# Side-chain swaps in an antibody Fv against a Halopseudomonas DUF3509 protein

A leucine on one of the target's strands stood out at this site, with the starting antibody's heavy-chain loops gathered around it. The target was a DUF3509 domain-containing protein from Halopseudomonas, and the binder was an Fv.

Target sequence: MIRLTAVSQQLLAHQLKSPGSFLTVLQRHTGERIRALLTTERQGDRISLTLRAHGTVNSTSLPAKQAETTLKRRAQRWIEDCANGRLECAA

Starting Fv: VH: QVQLVQSGAEVKKPGSSVKVSCKASGGSFNITIVSWVRQAPGQGLEYLGEVWQQTGETNYNKKFKGRVTITADKSTSTAYMELSSLRSEDTAVYYCARDKVTRYSVGFSIVYWGQGTMVTVSS VL: DVVMTQSPLSLPVTLGQPASISCRSSQSLKRSYGYTELNWFQQRPGQSPRRLIYKVSNRDSGVPDRFSGSGSGTDFTLKISRVEAEDVGVYYCMQDQYSPDTFGQGTKLEIK

Predicted complex (target, then binder):
């Protein structure tokens, strides 16, 4: 299972508030690192997320109006779904 | 376009500490990882550790854990590496390097390198 | 730690001839998600290292097309199709897929 590193989790809330492109790191329990670029963008009442890894691009959109902890949790779940090849990644 | 300028050469006695600075100019400093790599005379490259500029979080090569401290000062775009309890085998050129964050993930890895800082440990 | 082993460690080459440098990792760098993070660096005499190749086979901007990288799993190769005088230096492979980052021992390329 591939999960966001603690550092990338700590940064995620701020990244959702501050549009831009960010180095995002995921890791397996074996110490394998996966580097990705997360781009966040505010689009009206939604936040657009784009994840670039392995030459692939995946995108989703989340409602901006929700508790910060909920927004972070949903974004983290989506990022990890993409890294683990889950159907929920596909928009 | 990114330039990394390191502090000058140092001569140290065994058992002391050294702190090397690495100042970035050009480009953005606020979303990068700064890594430290050393090279003993006539030898290869050895990774020491890294710091995330935004959070101050670090990752150290376990070989140096306990002796190395890596920090970043966001306000001055400067990263630091401190090595304590110096031994003669710590004599090396110390490099800082940083990743390149682009519109795509393929460019990650240590791309921009400082000029190096010679640290000589002799009794 | 992932150990990176280069061969040869010394590589004398005649100008204009091809050169090939091997790098082997102690564990597979093959992965199901993401690219294999195997890099090649050049260090010219008296200079800081310069990245040539990232993710096995991608040349950095400004790197001549005579440099190429290939390989998978545990076996990787840097090739120079026609060696020029400016290619003198030490070449390192490096993996940053597994913590900590690790380098090969280096291969010193010289003109004979």
């Amino acid at each position: 299972m591939i999960r966001l590193t603690a550092v990338s989790q700590q940064l995620l809330a701020h990244q959702l508030k501050s549009p831009g492109s960010f180095l995002t790191v995921l890791q397996r329990h074996t110490g394998e690192r996966i580097r990705a670029l997360l781009t966040t963008e505010r689009q009206g009442d939604r936040i657009s997320l784009t994840l670039r890894a392995h030459g692939t691009v995946n995108s989703t959109s989340l409602p901006a109006k929700q508790a910060e902890t909920t927004l972070k949790r949903r974004a983290q779940r989506w990022i990890e779904d993409c890294a683990n090849g889950r159907l929920e990644c596909a928009a | 376009q990114v330039q990394l300028v390191q502090s000058g050469a140092e001569v140290k006695k065994p058992g002391s500490s050294v702190k090397v600075s690495c100042k970035a100019s050009g480009g953005s400093f606020n979303i990068t990882i700064v890594s430290w790599v050393r090279q003993a005379p006539g030898q290869g490259l050895e990774y020491l550790g890294e710091v995330w500029q935004q959070t101050g979080e670090t990752n150290y090569n376990k070989k140096f854990k306990g002796r190395v401290t890596i920090t970043a000062d966001k306000s001055t775009s400067t990263a630091y590496m401190e090595l304590s309890s110096l031994r003669s085998e710590d004599t090396a050129v110390y490099y800082c390097a940083r990743d390149k964050v682009t519109r795509y993930s393929v460019g990650f890895s240590i791309v921009y390198w400082g000029q190096g800082t010679m640290v000589t440990v002799s009794s | 730690d992932v150990v990176m082993t280069q061969s040869p460690l010394s590589l004398p080459v005649t100008l204009g001839q091809p050169a090939s440098i091997s790098c082997r990792s102690s564990q597979s760098l093959k992965r199901s998600y993401g690219y294999t993070e195997l890099n090649w660096f050049q260090q010219r005499p008296g200079q800081s290292p310069r990245r040539l190749i990232y993710k096995v086979s991608n040349r950095d901007s400004g790197v001549p097309d005579r440099f190429s990288g290939s390989g998978s799993g545990t076996d990787f190769t840097l090739k120079i199709s026609r060696v020029e005088a400016e290619d003198v230096g030490v070449y390192y492979c490096m993996q940053d897929q597994y913590s900590p980052d690790t380098f090969g021992q280096g291969t010193k390329l010289e003109i004979k």

All structures and binding outcomes here were computed, with no affinity measurements to back them. Binder residues carry HC or LC for heavy or light chain, and numbering runs sequentially along each chain rather than by an antibody scheme.

The leucine was target L23, initially covered by HC I33, HC W52, HC V101 and HC F108. Nearby, target E32, R33 and R35 formed salt bridges with the light chain. In each round, a script applied swaps to the best design so far, the incumbent.

## CDR-H3 and the edges of the site

Round 1 made the swap HC G107D in CDR-H3, and the predicted effect was strongly positive. Neither glycine nor aspartate kept a steady hold on the target. Elsewhere, HC F29 and HC I31 gained packing against target L37, and HC E50 formed a salt bridge with target R33. Replacing a flexible glycine may have steadied the loop, though the contacts alone did not establish why it helped. This variant became the incumbent.

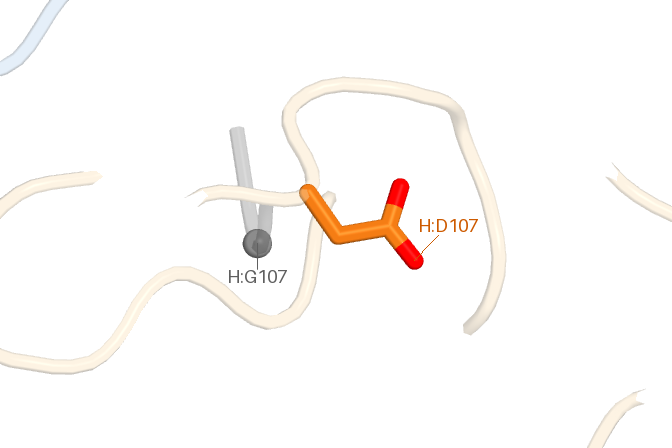
HC G107D, with the old residue gray and the new one orange; target residues, blue in close-ups, were too distant to draw. The close-ups each come from a single predicted structure, whose polar contacts are dashed; the text goes by what most predictions agree on, which may be fewer bonds.

Round 2 combined HC Q54M in CDR-H2 with LC Y33S in CDR-L1 and ranked lower. The glutamine had hydrogen-bonded to the backbone of target S21 and L23 while resting on F22. Methionine lay against target H14 and F22 but had no amide for those bonds. Serine gave up the tyrosine's hydrogen bond to target T56 and its packing on A83 and G85. Either swap could have been responsible, and neither was kept.

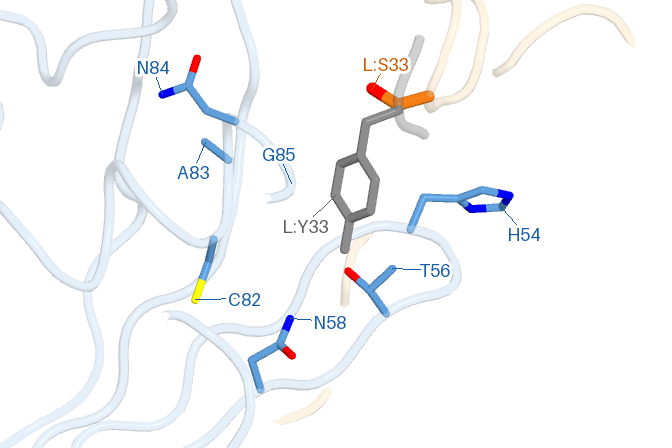
LC Y33S, with target H54, T56, A83 and G85 among the residues drawn.

In round 3, the CDR-L3 pair LC D96E and LC Y98I was predicted to weaken binding. Glutamate preserved the salt bridge to target R35, and isoleucine still met target G31 and E32, so the local contacts explained little. Farther away, HC F29 lost target L37 and HC I31 lost target L23. The incumbent stayed.

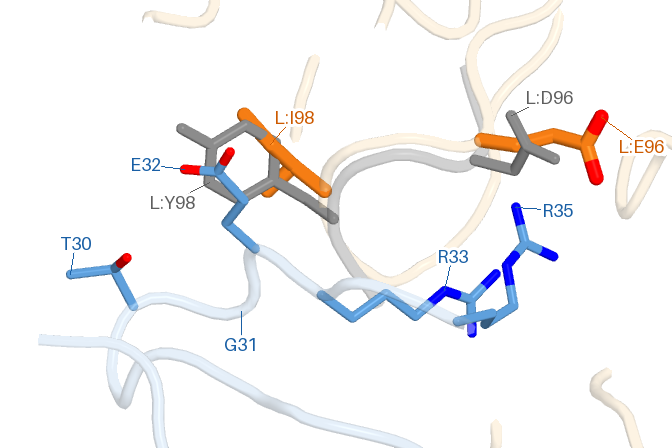
LC D96E and LC Y98I beside target G31, E32, R33 and R35.

HC Q54F, tried alone in round 4, was expected to reduce affinity. Phenylalanine retained the contact with target F22 but could not hydrogen-bond to the backbone of S21 and L23. This suggested that the exposed strand backbone suited a polar partner better than a hydrophobic one, consistent with the methionine result. Glutamine remained.

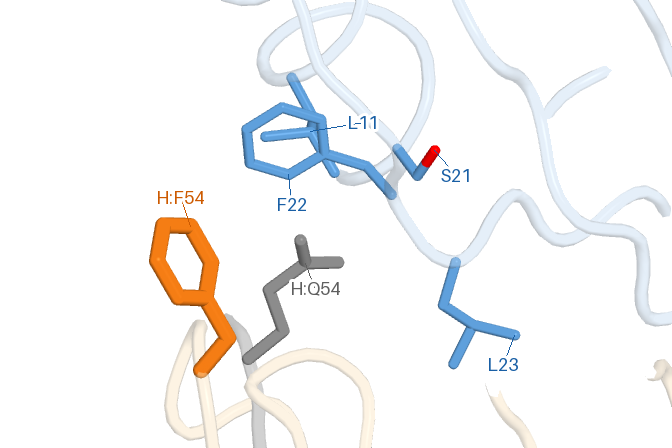
HC Q54F with target L11, S21, F22 and L23.

## CDR-L3 along target G31 to R33

Round 5 tested LC Y98H, and the predicted effect was negative. Tyrosine had lain across target G31 and E32, whereas histidine only grazed E32. HC Q54 also lost its bond to target S21, and LC Y35 left target H54. The smaller, more polar ring probably covered this stretch less well, and it was dropped.

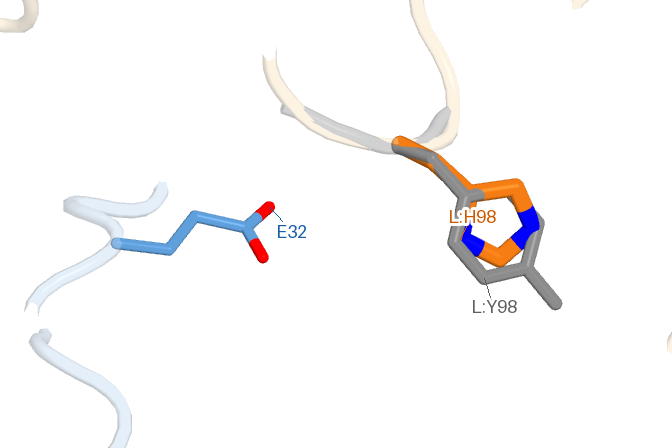
LC Y98H near target E32, with the old binder laid onto the new pose.

With HC Y104D and LC S99I, round 6 ranked about level with the incumbent. The CDR-H3 tyrosine had only brushed target R52, so little was lost when aspartate made no lasting contact. LC I99 kept the serine's main-chain hydrogen bond to target G31, which needs no particular side chain, and added packing on target R33. The pair brought no clear gain and was not carried forward.

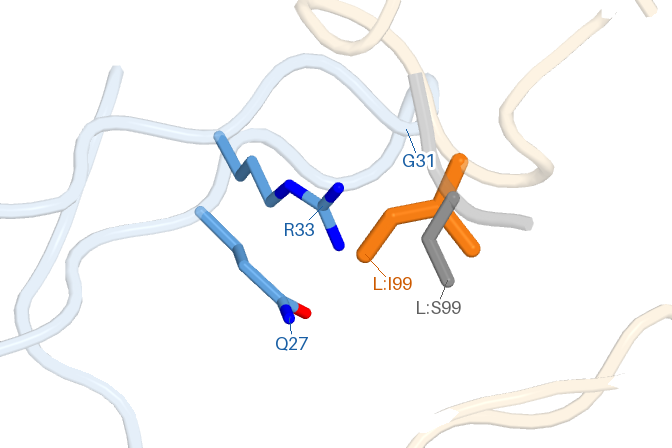
LC S99I alongside target Q27, G31 and R33.

## The strand face around target L23

Round 7 introduced HC F108L in CDR-H3 and ranked worse. Leucine reached target L23, R35 and A36, just as phenylalanine had. However, HC F29 came off target L37, and HC I31 came off target S21 and L23. The flat ring may have seated the neighboring loop in a way leucine could not. The incumbent held.

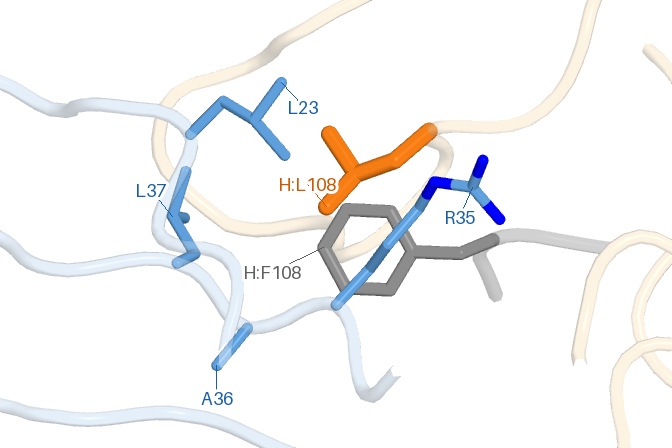
HC F108L against target L23, R35, A36 and L37.

Round 8 paired HC I31R in CDR-H1 with LC Q97D in CDR-L3 and was predicted to weaken binding greatly. The isoleucine had rested against target S21, F22, L23 and L37, while the glutamine had shared a main-chain hydrogen bond with target R33. The variant could not be placed reliably on the target, leaving its contacts unknown. A long, charged arginine plausibly suited that largely hydrophobic patch poorly, but its effect was not isolated. Both swaps were discarded.

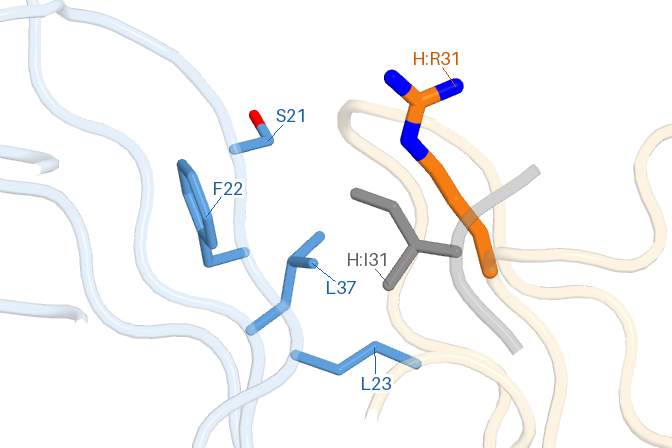
HC I31R with target S21, F22, L23 and L37.

HC F108V followed in round 9 and ranked far lower. Valine kept target R35 but lost L23 and A36. HC V106 picked up target R35 and A36, while CDR-H1 lost contacts with target S21 and L37. The short, branched side chain apparently could not span the strands as the ring had, and it was rejected.

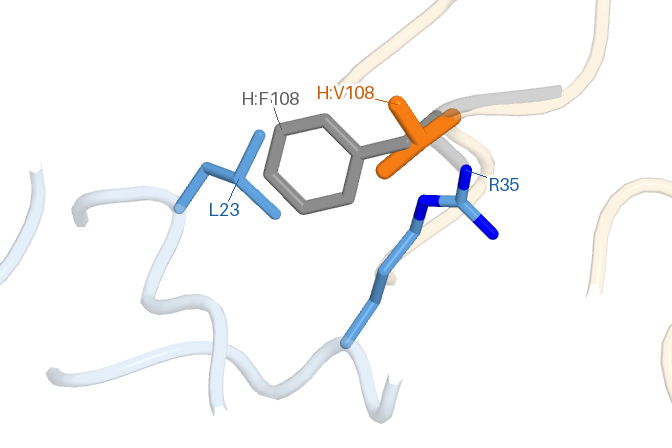
HC F108V near target L23 and R35, with the old binder superimposed on the new pose.

For HC F108H in round 10, the predicted effect was strongly negative. Histidine also held only target R35, and CDR-H1 again lost contacts with target S21 and L37, although HC V106 reached target L23. A ring alone seemed insufficient, perhaps because polar imidazole was a poor match for leucine and alanine. Phenylalanine stayed.

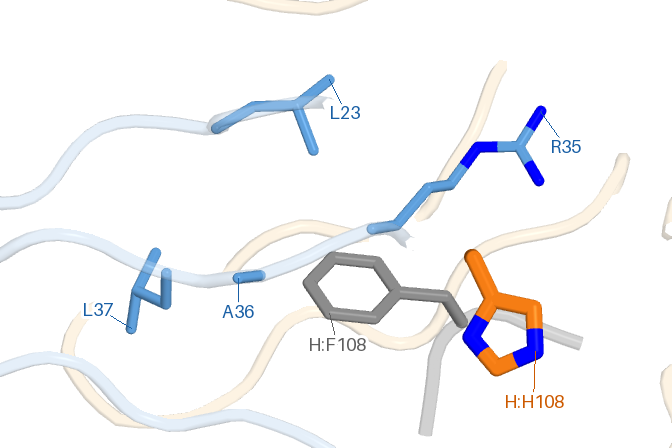
HC F108H among target L23, R35, A36 and L37.

## The flanking helices and loops

Round 11 brought together HC T55S and LC Y33N, a combination expected to reduce affinity. The CDR-H2 threonine had packed against target L11 on a helix, while serine, lacking the methyl group, merely skimmed V7 and L11. Asparagine kept none of the tyrosine's contacts with target T56, A83 and G85. HC Q54 also lost its hydrogen bonds to the target backbone, so a disturbed CDR-H2 was one possible cause. Neither swap advanced.

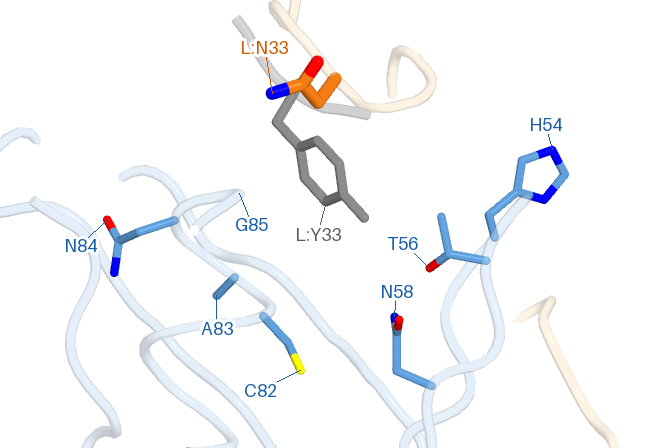
LC Y33N with nearby target residues, including T56, A83 and G85.

The round 12 variant, HC T102V with LC Y98L, ranked lower. In CDR-H3, valine lost the threonine's faint touch on target L37. In CDR-L3, leucine held target E32 but not G31. That reduced coverage resembled the histidine result, although the heavy-chain swap could also have contributed. The incumbent was unchanged.

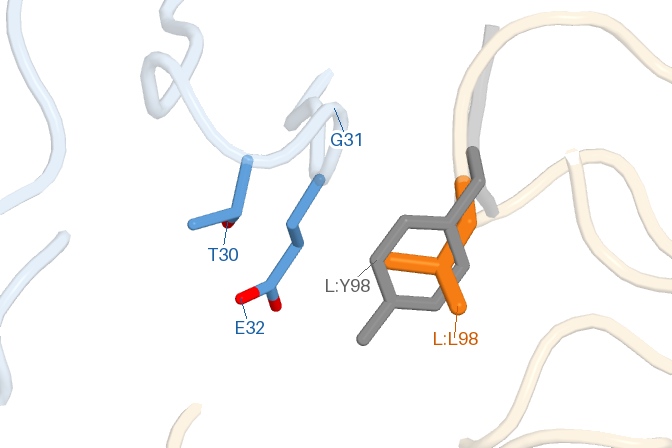
LC Y98L next to target T30, G31 and E32.

## The heavy chain across the target strands

In round 13, HC E50L in CDR-H2 was predicted to weaken binding. Glutamate had formed a salt bridge with target R33, which the uncharged leucine scarcely reached. CDR-H1 also shed contacts with target S21, L23 and L37. Loss of the charge pair was the simplest explanation, and glutamate was retained.

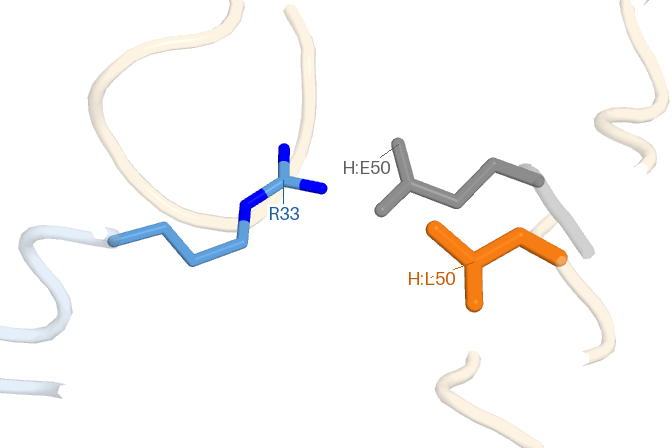
HC E50L beside target R33.

Round 14 tried HC F108A, which ranked worse and was set aside. Alanine touched target R35 but not L23 or A36, and CDR-H1 lost packing on target L23 and L37. The penalty was smaller than with valine or histidine, so size alone could not account for the series. The contacts did not clearly explain that order.

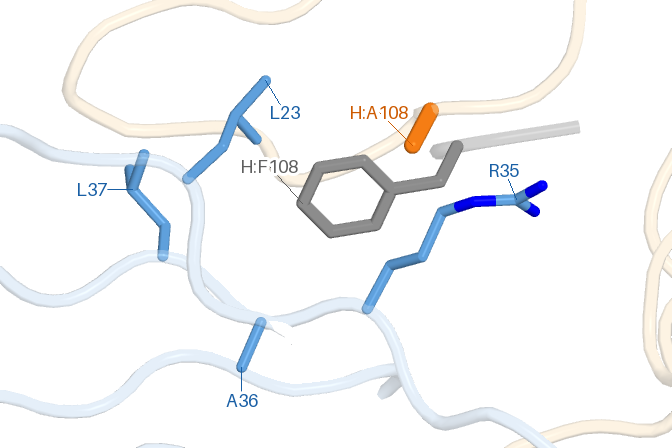
HC F108A with target L23, R35, A36 and L37.

Round 15 tried HC W52I in CDR-H2, which was expected to enhance affinity. Tryptophan had covered target L23 and V25, while isoleucine contacted only L23. No new contact accounted for the gain. A compact aliphatic side chain may simply have fitted against the leucine more comfortably than the bulky indole. The new incumbent carried HC W52I alongside HC G107D.

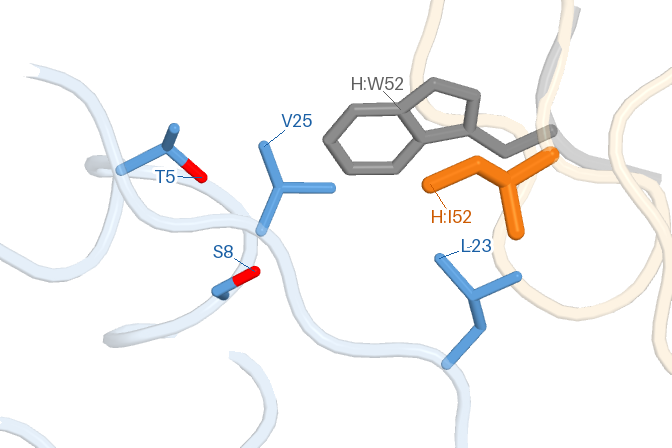
HC W52I with target T5, S8, L23 and V25.

HC I31V and HC T32Y, neighbors in CDR-H1, came together in round 16 and ranked higher. Isoleucine had contacted target S21, L23 and L37, whereas the shorter valine kept only L23. Tyrosine lightly touched target L23, where threonine had made no steady contact. LC D96 also gained a backbone hydrogen bond with target R33. The loop may have settled more favorably, but neither swap could be credited alone. Both joined the incumbent.

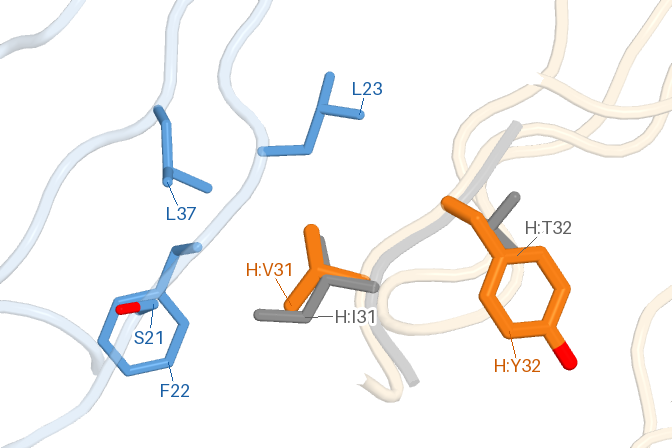
HC I31V and HC T32Y near target S21, F22, L23 and L37.

## CDR-L1 at the rim

Round 17 tested LC Y33N by itself, and the predicted effect was roughly neutral. In this incumbent, tyrosine lay against target H54, A83, N84 and G85, without its earlier hydrogen bond to T56. Asparagine made only glancing contact with target H54, so that packing apparently contributed little. This cast suspicion on the heavy-chain swaps in rounds 2 and 11, although the background had changed since then. Tyrosine was kept.

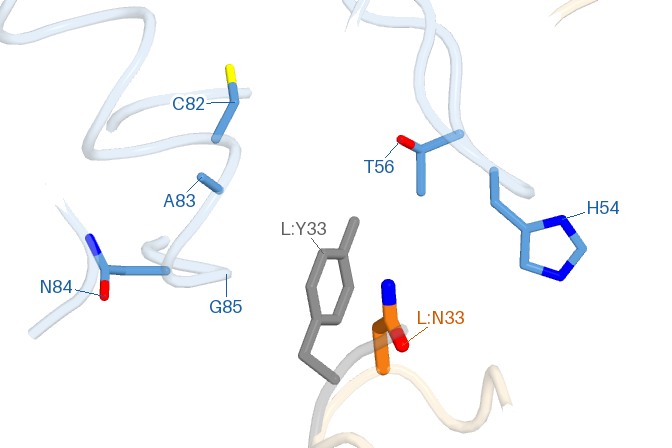
LC Y33N facing target H54, T56, A83, N84 and G85.

## What the site wants from a binder

The best design came from round 16 and carried HC I31V, HC T32Y, HC W52I and HC G107D, with the light chain unchanged. It ranked far higher than the start, and its interface was predicted with confidence.

Final Fv: VH: QVQLVQSGAEVKKPGSSVKVSCKASGGSFNVYIVSWVRQAPGQGLEYLGEVIQQTGETNYNKKFKGRVTITADKSTSTAYMELSSLRSEDTAVYYCARDKVTRYSVDFSIVYWGQGTMVTVSS VL: DVVMTQSPLSLPVTLGQPASISCRSSQSLKRSYGYTELNWFQQRPGQSPRRLIYKVSNRDSGVPDRFSGSGSGTDFTLKISRVEAEDVGVYYCMQDQYSPDTFGQGTKLEIK

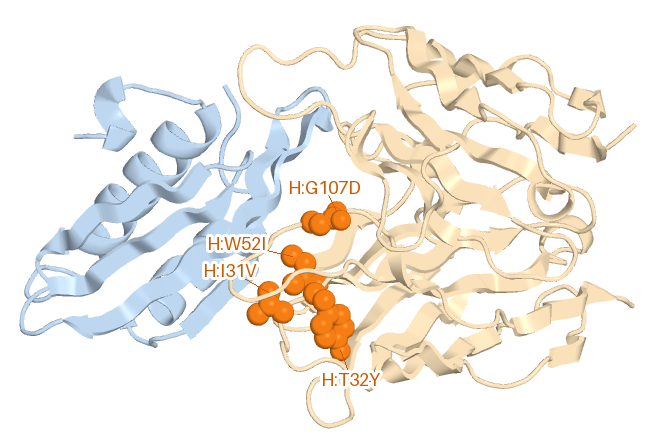
The final complex, with the target pale blue, the binder pale orange and side chains that differ from the start as orange spheres.

The predictions favored a well-fitted hydrophobic cover over target L23 and the adjoining strand face. Phenylalanine at HC 108 outranked every replacement tried, while isoleucine beat tryptophan at HC 52. HC V31 and HC Y32 were favored as a pair, and aspartate was strongly preferred to glycine at HC 107 despite making no steady target contact.

Around that core, the predictions favored an acid at HC 50 for target R33 and R35, glutamine at HC 54 for the exposed strand backbone, and tyrosine at LC 98 over target G31 and E32. LC R31, LC D96 and LC D101 supplied further modelled salt bridges, though none was tested alone. LC 33 appeared more tolerant, at least of asparagine.

The changes to avoid, on these predictions, were smaller or polar residues at HC 108, hydrophobic replacements at HC 50 or HC 54, histidine at LC 98, and the pairing of HC I31R with LC Q97D.